# Designing a nanobody against a DUF2007 domain-containing protein

Our target is a DUF2007 domain-containing protein.

Target sequence: MQMQDENFSVIYSGNIVQVDFIKSVLEGSGIQCVLQDEYLGRMRPYAVPGGIKVLVPNADVDKARRIVEDFIKDSTA

Starting nanobody, numbered sequentially rather than by an antibody scheme: QVQLVETGGGLVQAGGSLRLSCVASGGTFRILYSGWFRQAPGKERDFVAGILWRSGSAYYQDSVKGRFTISRDNAKNTVYLQMNSLKPEDTAVYYCKAGILELDEGGTLLVVWGRGTLVTVSS

Backbone model:
């Protein structure tokens, strides 16, 4: 549960559709990606407080955030 | 229901090219993102390329950068994968995937997969 305190940081939180894209792109770019609360988010994506969290190694945070920023800009409705 | 249908797979010699297409149809929807994945025998399904629908921003697995190009045609609800300089290790079933906002009855977010198209690259 405390992965982000040691080696990982949360870089995105969203519903299963949003997280699905982010995870796919990060892993395809060679960035290890861990999801937190995936079970609850998958069953009730709109009802889960905080959404599904995406975590990456601390060394990759800057690279990962640039990808996340592109996604957020594209997803604004 | 939104469905994805891939075409363009086949047999090609190493160094050759193929272009895959994936058409989304069925109902009223907006594509939020799309991508291509591949699965070789005995391996897990791996990300190949992804595209954000509104901006057209594209992302690639490192092993295909410079050889593959993902693109989309908004008017046709179609995503493409241009595969150049193909290698035997590119042999796999290629799957189209999309994140969809289905607009019937107030909007539902869905992840949809195609059935796949086989690409075989001979040496």
């Amino acid at each position: 549960m405390q992965m982000q305190d040691e080696n990982f940081s949360v870089i995105y939180s969203g519903n299963i559709v949003q997280v699905d894209f982010i995870k796919s792109v990060l892993e395809g770019s060679g960035i290890q990606c861990v999801l937190q609360d995936e079970y609850l988010g998958r069953m009730r994506p709109y009802a889960v407080p905080g959404g599904i969290k995406v975590l990456v190694p601390n060394a990759d945070v800057d690279k990962a955030r640039r990808i996340v920023e592109d996604f957020i800009k594209d997803s604004t409705a | 229901q939104v469905q994805l249908v891939e075409t363009g797979g086949g047999l090609v010699q190493a160094g050759g090219s193929l272009r895959l297409s994936c058409v989304a149809s069925g109902g009223t929807f907006r594509i939020l993102y799309s991508g291509w994945f591949r699965q070789a025998p005995g391996k897990e399904r791996d990300f190949v390329a992804g595209i954000l629908w509104r901006s057209g921003s594209a992302y690639y697995q490192d092993s295909v950068k410079g050889r593959f190009t993902i693109s989309r045609d908004n008017a046709k609800n179609t995503v493409y994968l241009q595969m150049n300089s193909l290698k035997p290790e590119d042999t796999a079933v290629y799957y189209c995937k999309a994140g969809i906002l289905e607009l019937d009855e107030g909007g539902t977010l869905l992840v949809v997969w195609g059935r796949g198209t086989l690409v075989t690259v001979s040496s």

Every structure and every change in binding here is a computed prediction, not a measurement.

## CDR2 and the target's helical face

We begin with L52H/Y59N, both in the binder's CDR2, and predicted affinity is far lower than at the start. Binder L52 normally nestles against target F21, F71, D70 and D74, while binder Y59 covers target F21, V25 and I67 and hydrogen-bonds to D70. The histidine finds hydrogen bonds to D74 and the F71 backbone but leaves F21, and the asparagine only grazes F71. Polar side chains probably cover this greasy surface poorly, though we cannot divide the blame between them. We keep the starting design.

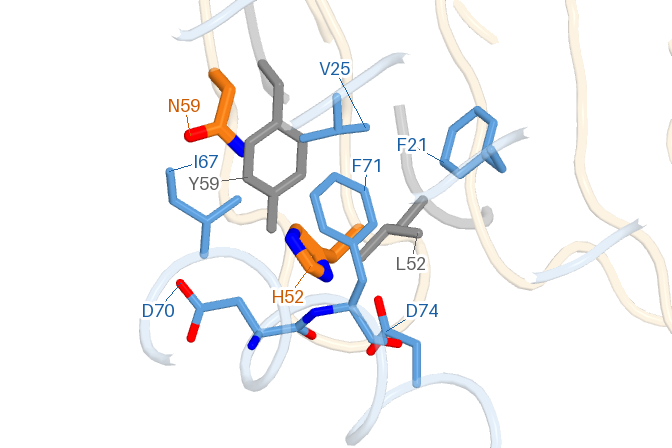
L52H/Y59N, with old side chains in gray, new ones in orange, and target F21, V25, I67, D70, F71 and D74 in blue. These views use one predicted model apiece and draw its polar contacts as dashes; the text goes by what most predictions agree on, which may be fewer bonds.

Next comes G50R, also in CDR2, and it lowers predicted affinity. The glycine hardly reaches target F21, whereas arginine leans on that ring, forms a salt bridge with target D20 and hydrogen-bonds to S24. Those contacts sound attractive, so they don't explain the loss. Perhaps a long side chain is costly to fit here. Glycine stays.

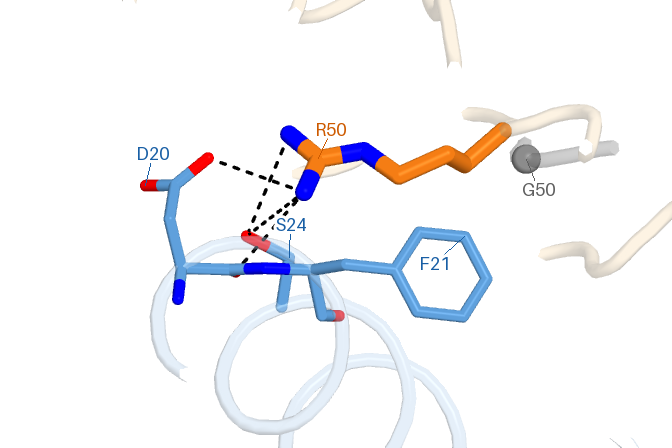
G50R beside target D20, F21 and S24.

## The patches around target N15 and F21

Now we move to CDR3 for L109E, and predicted affinity is higher. The leucine simply rests against target V17. Glutamate preserves that contact and adds a hydrogen bond to N15, in a target loop. With a nonpolar stem and a polar tip, it plausibly suits a spot where a valine and an asparagine sit together. This design becomes the current lead.

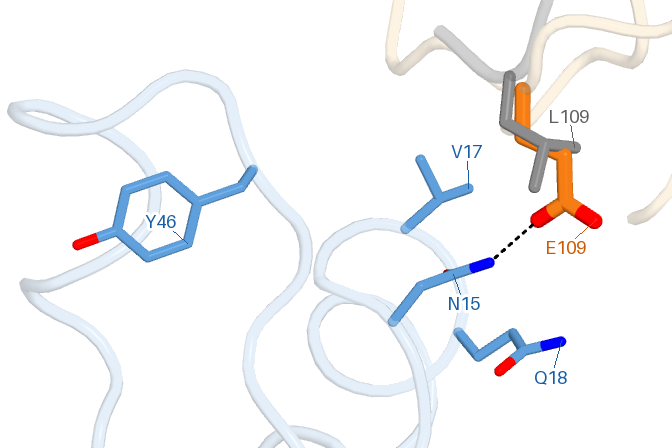
L109E with target N15, V17, Q18 and Y46.

Back in CDR2, L52M gives much lower predicted affinity than the current lead. Methionine still reaches target F21 and F71, but it gives up leucine's contacts with D70 and D74. Both side chains are hydrophobic and similar in size, so the likely lesson concerns shape: branched leucine seems to fill this site better than a flexible, unbranched chain. We set the edit aside.

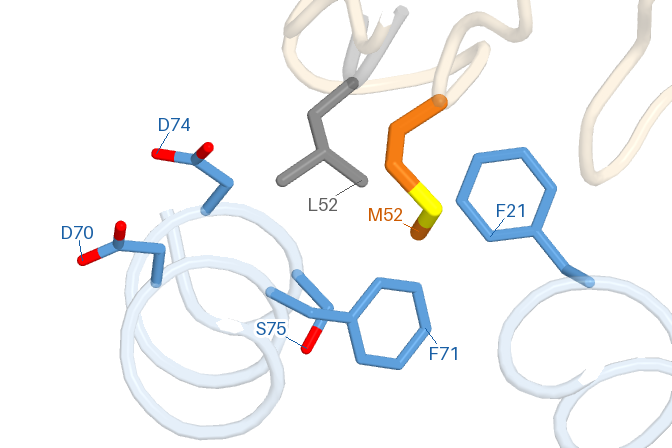
L52M among target F21, D70, F71, D74 and S75.

The next round revisits CDR3 with E109I, and predicted affinity falls sharply. Isoleucine still touches target V17 but cannot hydrogen-bond to N15. Notice that leucine, isoleucine and glutamate all make the valine contact. That points to the polar interaction as glutamate's advantage, and we keep E109.

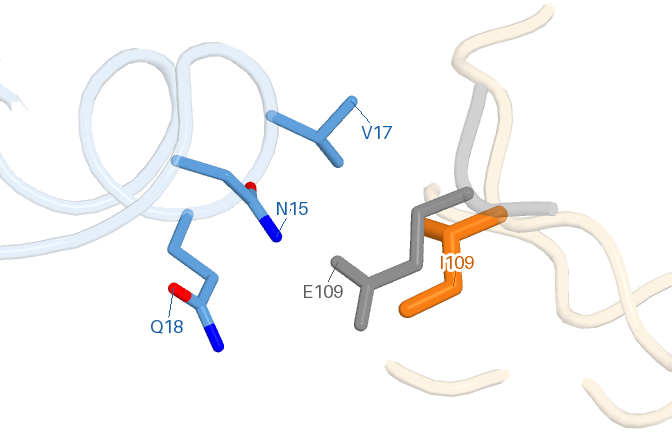
E109I next to target N15, V17 and Q18.

## Around target F21, D20 and D74

With S34K, in CDR1, predicted affinity is about the same. Serine only brushes target F21, and lysine does no more despite its length and charge. The position appears to contribute little, and the current lead stands.

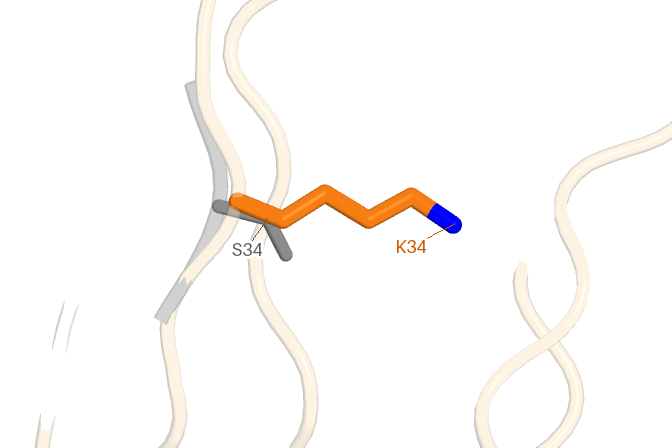
S34K, with no target residue near enough to draw.

K97Y, at the base of CDR3, leaves predicted affinity essentially unchanged. The lysine forms a salt bridge with target D20, and tyrosine trades it for glancing contact with F21 and S24. Why would losing a salt bridge cost so little? One possibility is that water competes well for both charges, making the pair worth less than it looks. We retain the lysine.

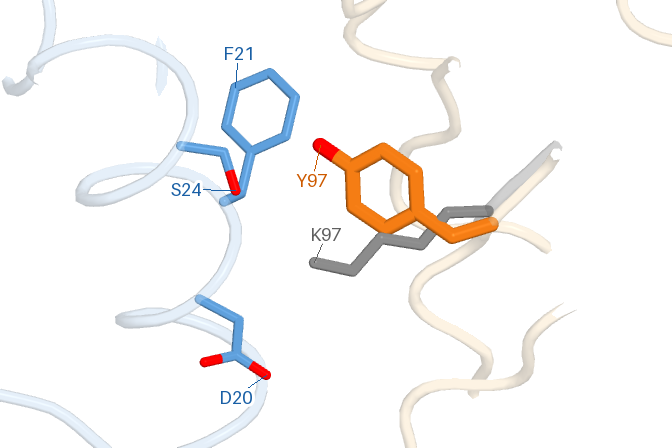
K97Y near target D20, F21 and S24.

We turn to R54F in CDR2, and predicted affinity holds steady. Binder residue 54 hydrogen-bonds to target D74 through its backbone, so phenylalanine inherits that bond, along with the contact with target A77. Arginine's positive charge apparently adds little, even beside an aspartate. The edit is not carried forward.

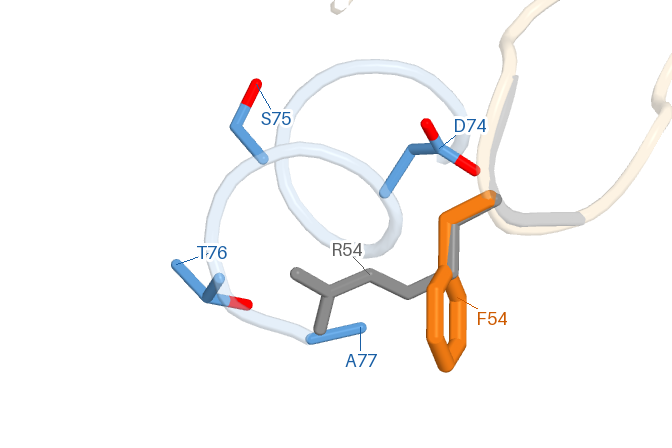
R54F alongside target D74, S75, T76 and A77.

R54L/K97I changes both positions together, with no real shift in predicted affinity. Leucine maintains the backbone hydrogen bond to target D74 and lies against D74 and A77. Isoleucine loses the salt bridge to target D20 and finds no lasting partner, while binder D62 picks up contact with target S29. Neither positive charge seems essential, but with nothing gained, we stay with the current lead.

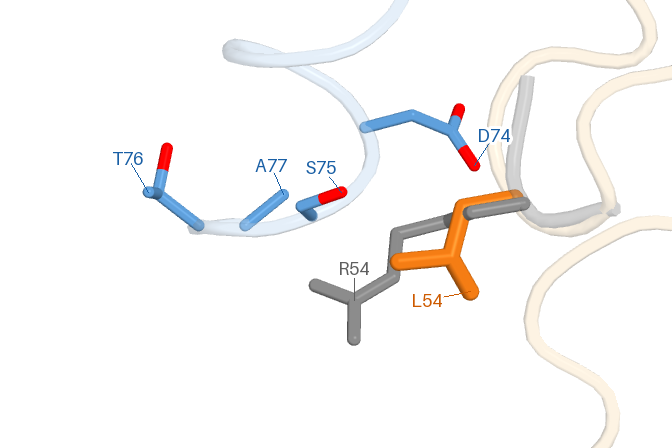
R54L with target D74, S75, T76 and A77.

## CDR1 and its neighbouring loops

In CDR1, Y33I brings predicted affinity down. The tyrosine spans target V17, F21 and F71 and hydrogen-bonds to the V17 backbone. Isoleucine holds on to the phenylalanines but loses V17 altogether. Letting go of that end of the patch may account for the drop, so this edit is left behind.

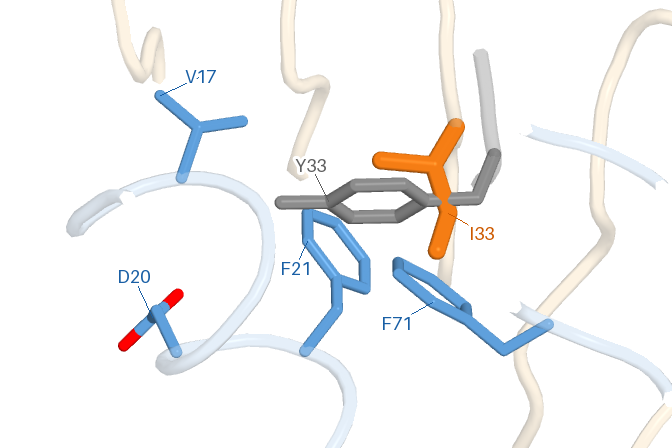
Y33I facing target V17, D20, F21 and F71.

For the CDR2 pair L52M/S55N, predicted affinity is lower. Methionine touches target F21, F71 and S75, again without D70 or D74. Binder S55 bonds to target D74 through both backbone and side chain, whereas asparagine bonds to the D74 backbone.

The neighbours adjust too: binder S57 and Y59 gain hydrogen bonds to D74, binder R54 loses its own, and Y59 leaves target I67. The result fits the earlier loss with methionine alone, although this one is milder. We adopt neither edit.

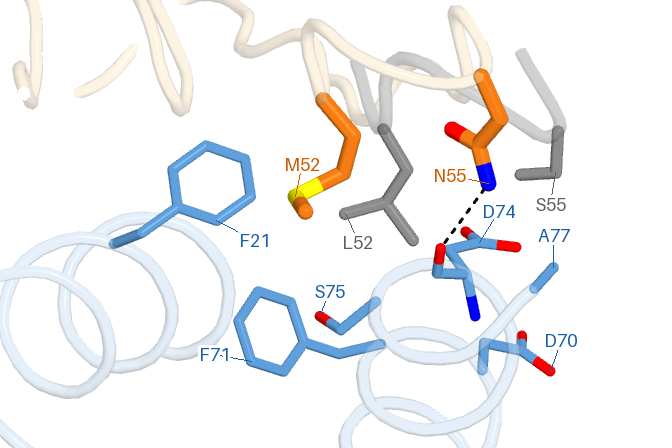
L52M/S55N with target F21, D70, F71, D74, S75 and A77.

L101T, in CDR3, makes no appreciable difference to predicted affinity. Neither leucine nor threonine has a persistent contact with the target, so a smaller, more polar side chain presumably has little to disturb. The current lead still carries only L109E.

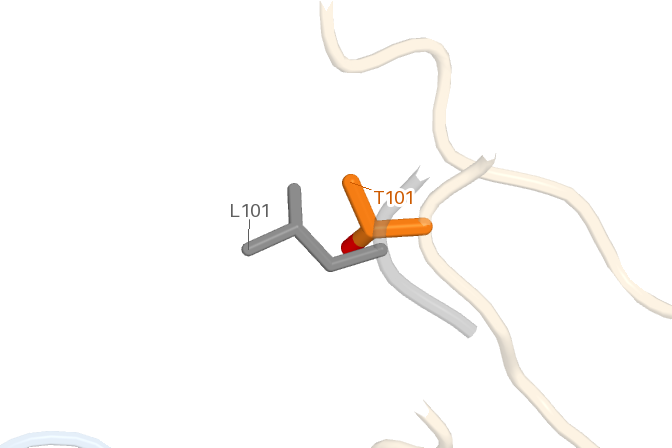
L101T, with no target residue within drawing distance.

Now take Y33T/R54N, spanning CDR1 and CDR2: predicted affinity rises. Threonine lacks tyrosine's hydrogen bond and its reach to target F71, but it touches F21 and, unlike isoleucine, V17. The new asparagine has no stable target contact in this model.

Around them, binder L32 meets target V17, and binder S57 and Y59 engage target D74. Meanwhile, binder S55 loses its earlier hydrogen bonds to D74, and binder L52 slips away from target D70. The gain may come from this broader resettling, and we cannot credit either edit alone. Both join L109E in the current lead.

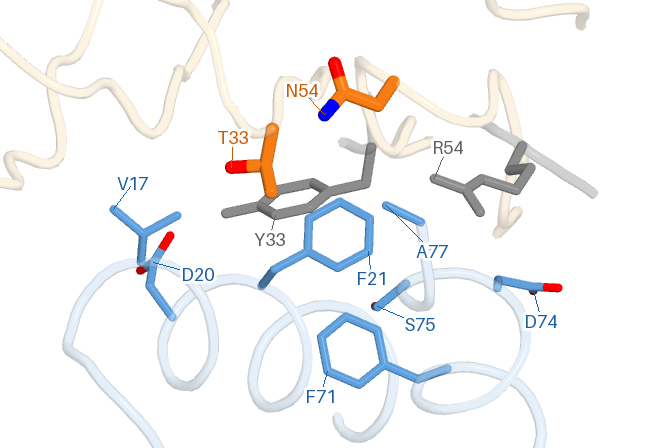
Y33T/R54N with target V17, D20, F21, F71, D74, S75 and A77.

On that background, S55G in CDR2 leaves predicted affinity roughly level. The serine now hydrogen-bonds to the backbone of target D74. Glycine makes no lasting contact, and binder T33 also drifts off target V17. These interactions seem dispensable in this setting, but removing them brings no benefit, so serine remains.

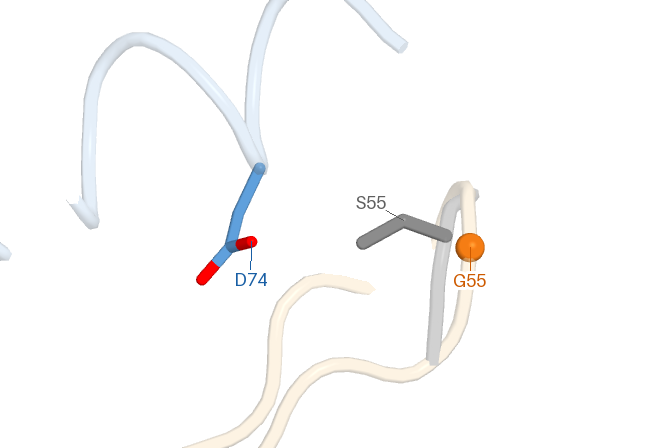
S55G beside target D74.

## The aromatic patch and its acidic borders

Y59D, further along CDR2, sends predicted affinity far lower. In the current lead, this tyrosine lies across target F21, V25 and D74 and hydrogen-bonds to D74. Aspartate reaches only V25, and binder L52 loses its D74 contact as well. We have removed a broad aromatic surface and put a negative charge near an acidic helix, and either could hurt. We keep the tyrosine.

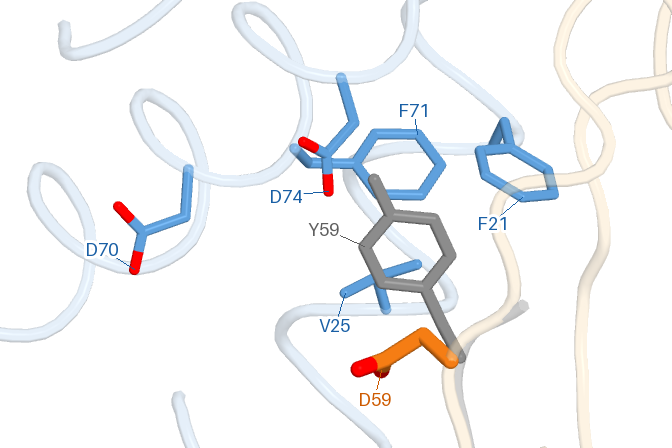
Y59D among target F21, V25, D70, F71 and D74.

The next round pairs CDR2 and CDR3 edits, L52F/L110F, and predicted affinity drops steeply. Binder F52 contacts target F21, D70, F71 and D74, while residue 110 only skims target V17 before and after. The whole nanobody shifts, with its L32 and T33 leaving V17 and its N54 gaining hydrogen bonds to D74. A bulky ring at 52 may force a less favorable fit, although this pair doesn't isolate it. Both leucines stay.

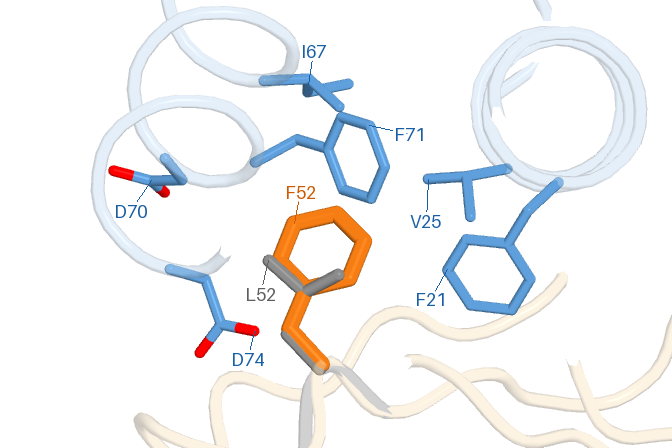
L52F with target F21, V25, I67, D70, F71 and D74, the old binder superimposed on the new pose.

With V111D, in CDR3, predicted affinity comes out higher. Valine sits against target D20, whereas aspartate contacts V17 and places its negative charge close to that of D20. We would ordinarily expect repulsion, so the local contacts don't explain the gain.

Elsewhere, binder L52 recovers target D70 and binder N54 hydrogen-bonds to target D74, while binder L32 and T33 release V17 and binder S57 releases D74. The benefit may lie in how the nanobody sits overall. V111D enters the current lead.

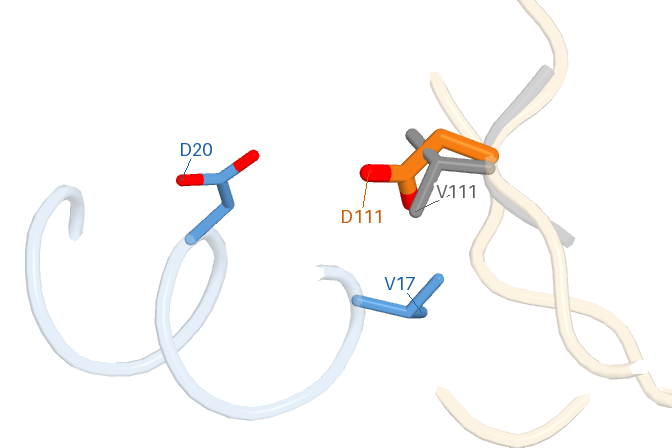
V111D with target V17 and D20, the old binder overlaid on the new pose.

In CDR2, L52E makes predicted affinity far lower. Leucine fits against target F21, D70, F71 and D74, but with glutamate the prediction settles on no reliable binding arrangement, so we have no new contacts to interpret. A carboxylate would probably be unwelcome among aromatic rings and acidic side chains. Leucine is retained.

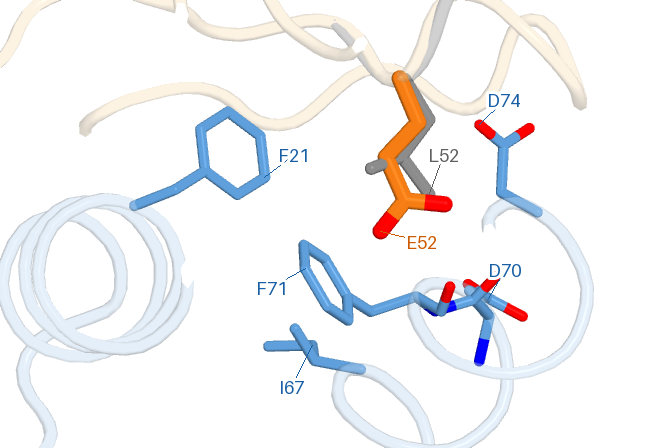
L52E placed on the earlier design's pose, with target F21, I67, D70, F71 and D74.

G50M, in the same loop, yields lower predicted affinity. Where glycine scarcely meets target F21, methionine presses against F21 and V25, and binder Y59 gains contact with F21 too. As with arginine, the added contacts don't account for the loss. Since a charged and a nonpolar replacement both do worse, size is the likelier problem. We keep glycine.

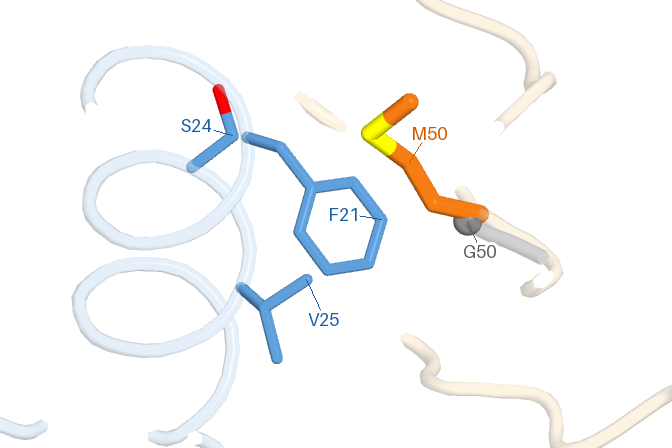
G50M near target F21, S24 and V25.

## The interface as a whole

The best design overall carries Y33T/R54N/L109E/V111D. Its predicted affinity is far higher than the starting nanobody's, and its interface is modelled with confidence.

Final sequence: QVQLVETGGGLVQAGGSLRLSCVASGGTFRILTSGWFRQAPGKERDFVAGILWNSGSAYYQDSVKGRFTISRDNAKNTVYLQMNSLKPEDTAVYYCKAGILELDEGGTELDVWGRGTLVTVSS

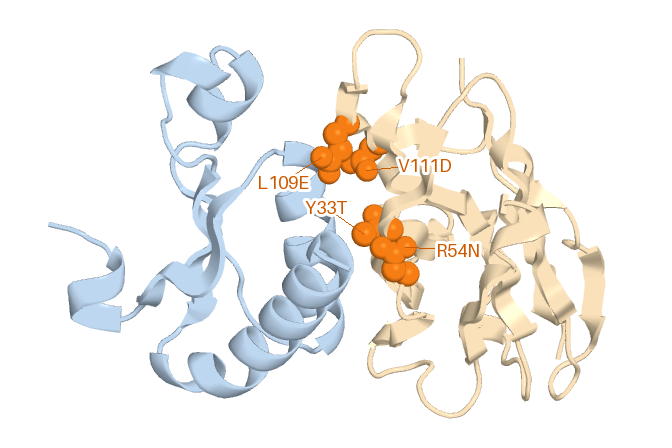
The final complex, with the target in pale blue, the binder in pale orange and the side chains of Y33T/R54N/L109E/V111D as orange spheres.

So what does this target want from a binder? The predictions favor a well-fitted hydrophobic cover for its helical face. Binder L52 supplies a branched side chain against target F21 and F71, and binder Y59 lays a ring over target V25 and I67 while hydrogen-bonding to D70. Binder framework residues F37, F47, Q61 and D62 extend the interface across target S24, V25 and G28, although no round tests them.

Around that core, the predictions favor polar side chains: glutamate at binder 109 to reach target N15, aspartate at 111 despite the nearby target D20, and threonine at 33 together with asparagine at 54. Binder 54 and 55 hold target D74 partly through their backbones, and both tolerate some change, as do binder 34, 97 and 101.

They disfavor long side chains at binder 50, isoleucine at 33 or 109, short polar replacements for Y59, and every design tried that replaces L52. On this surface, a side chain that adds contacts can still lower predicted affinity, so preserving the fit of the core comes first.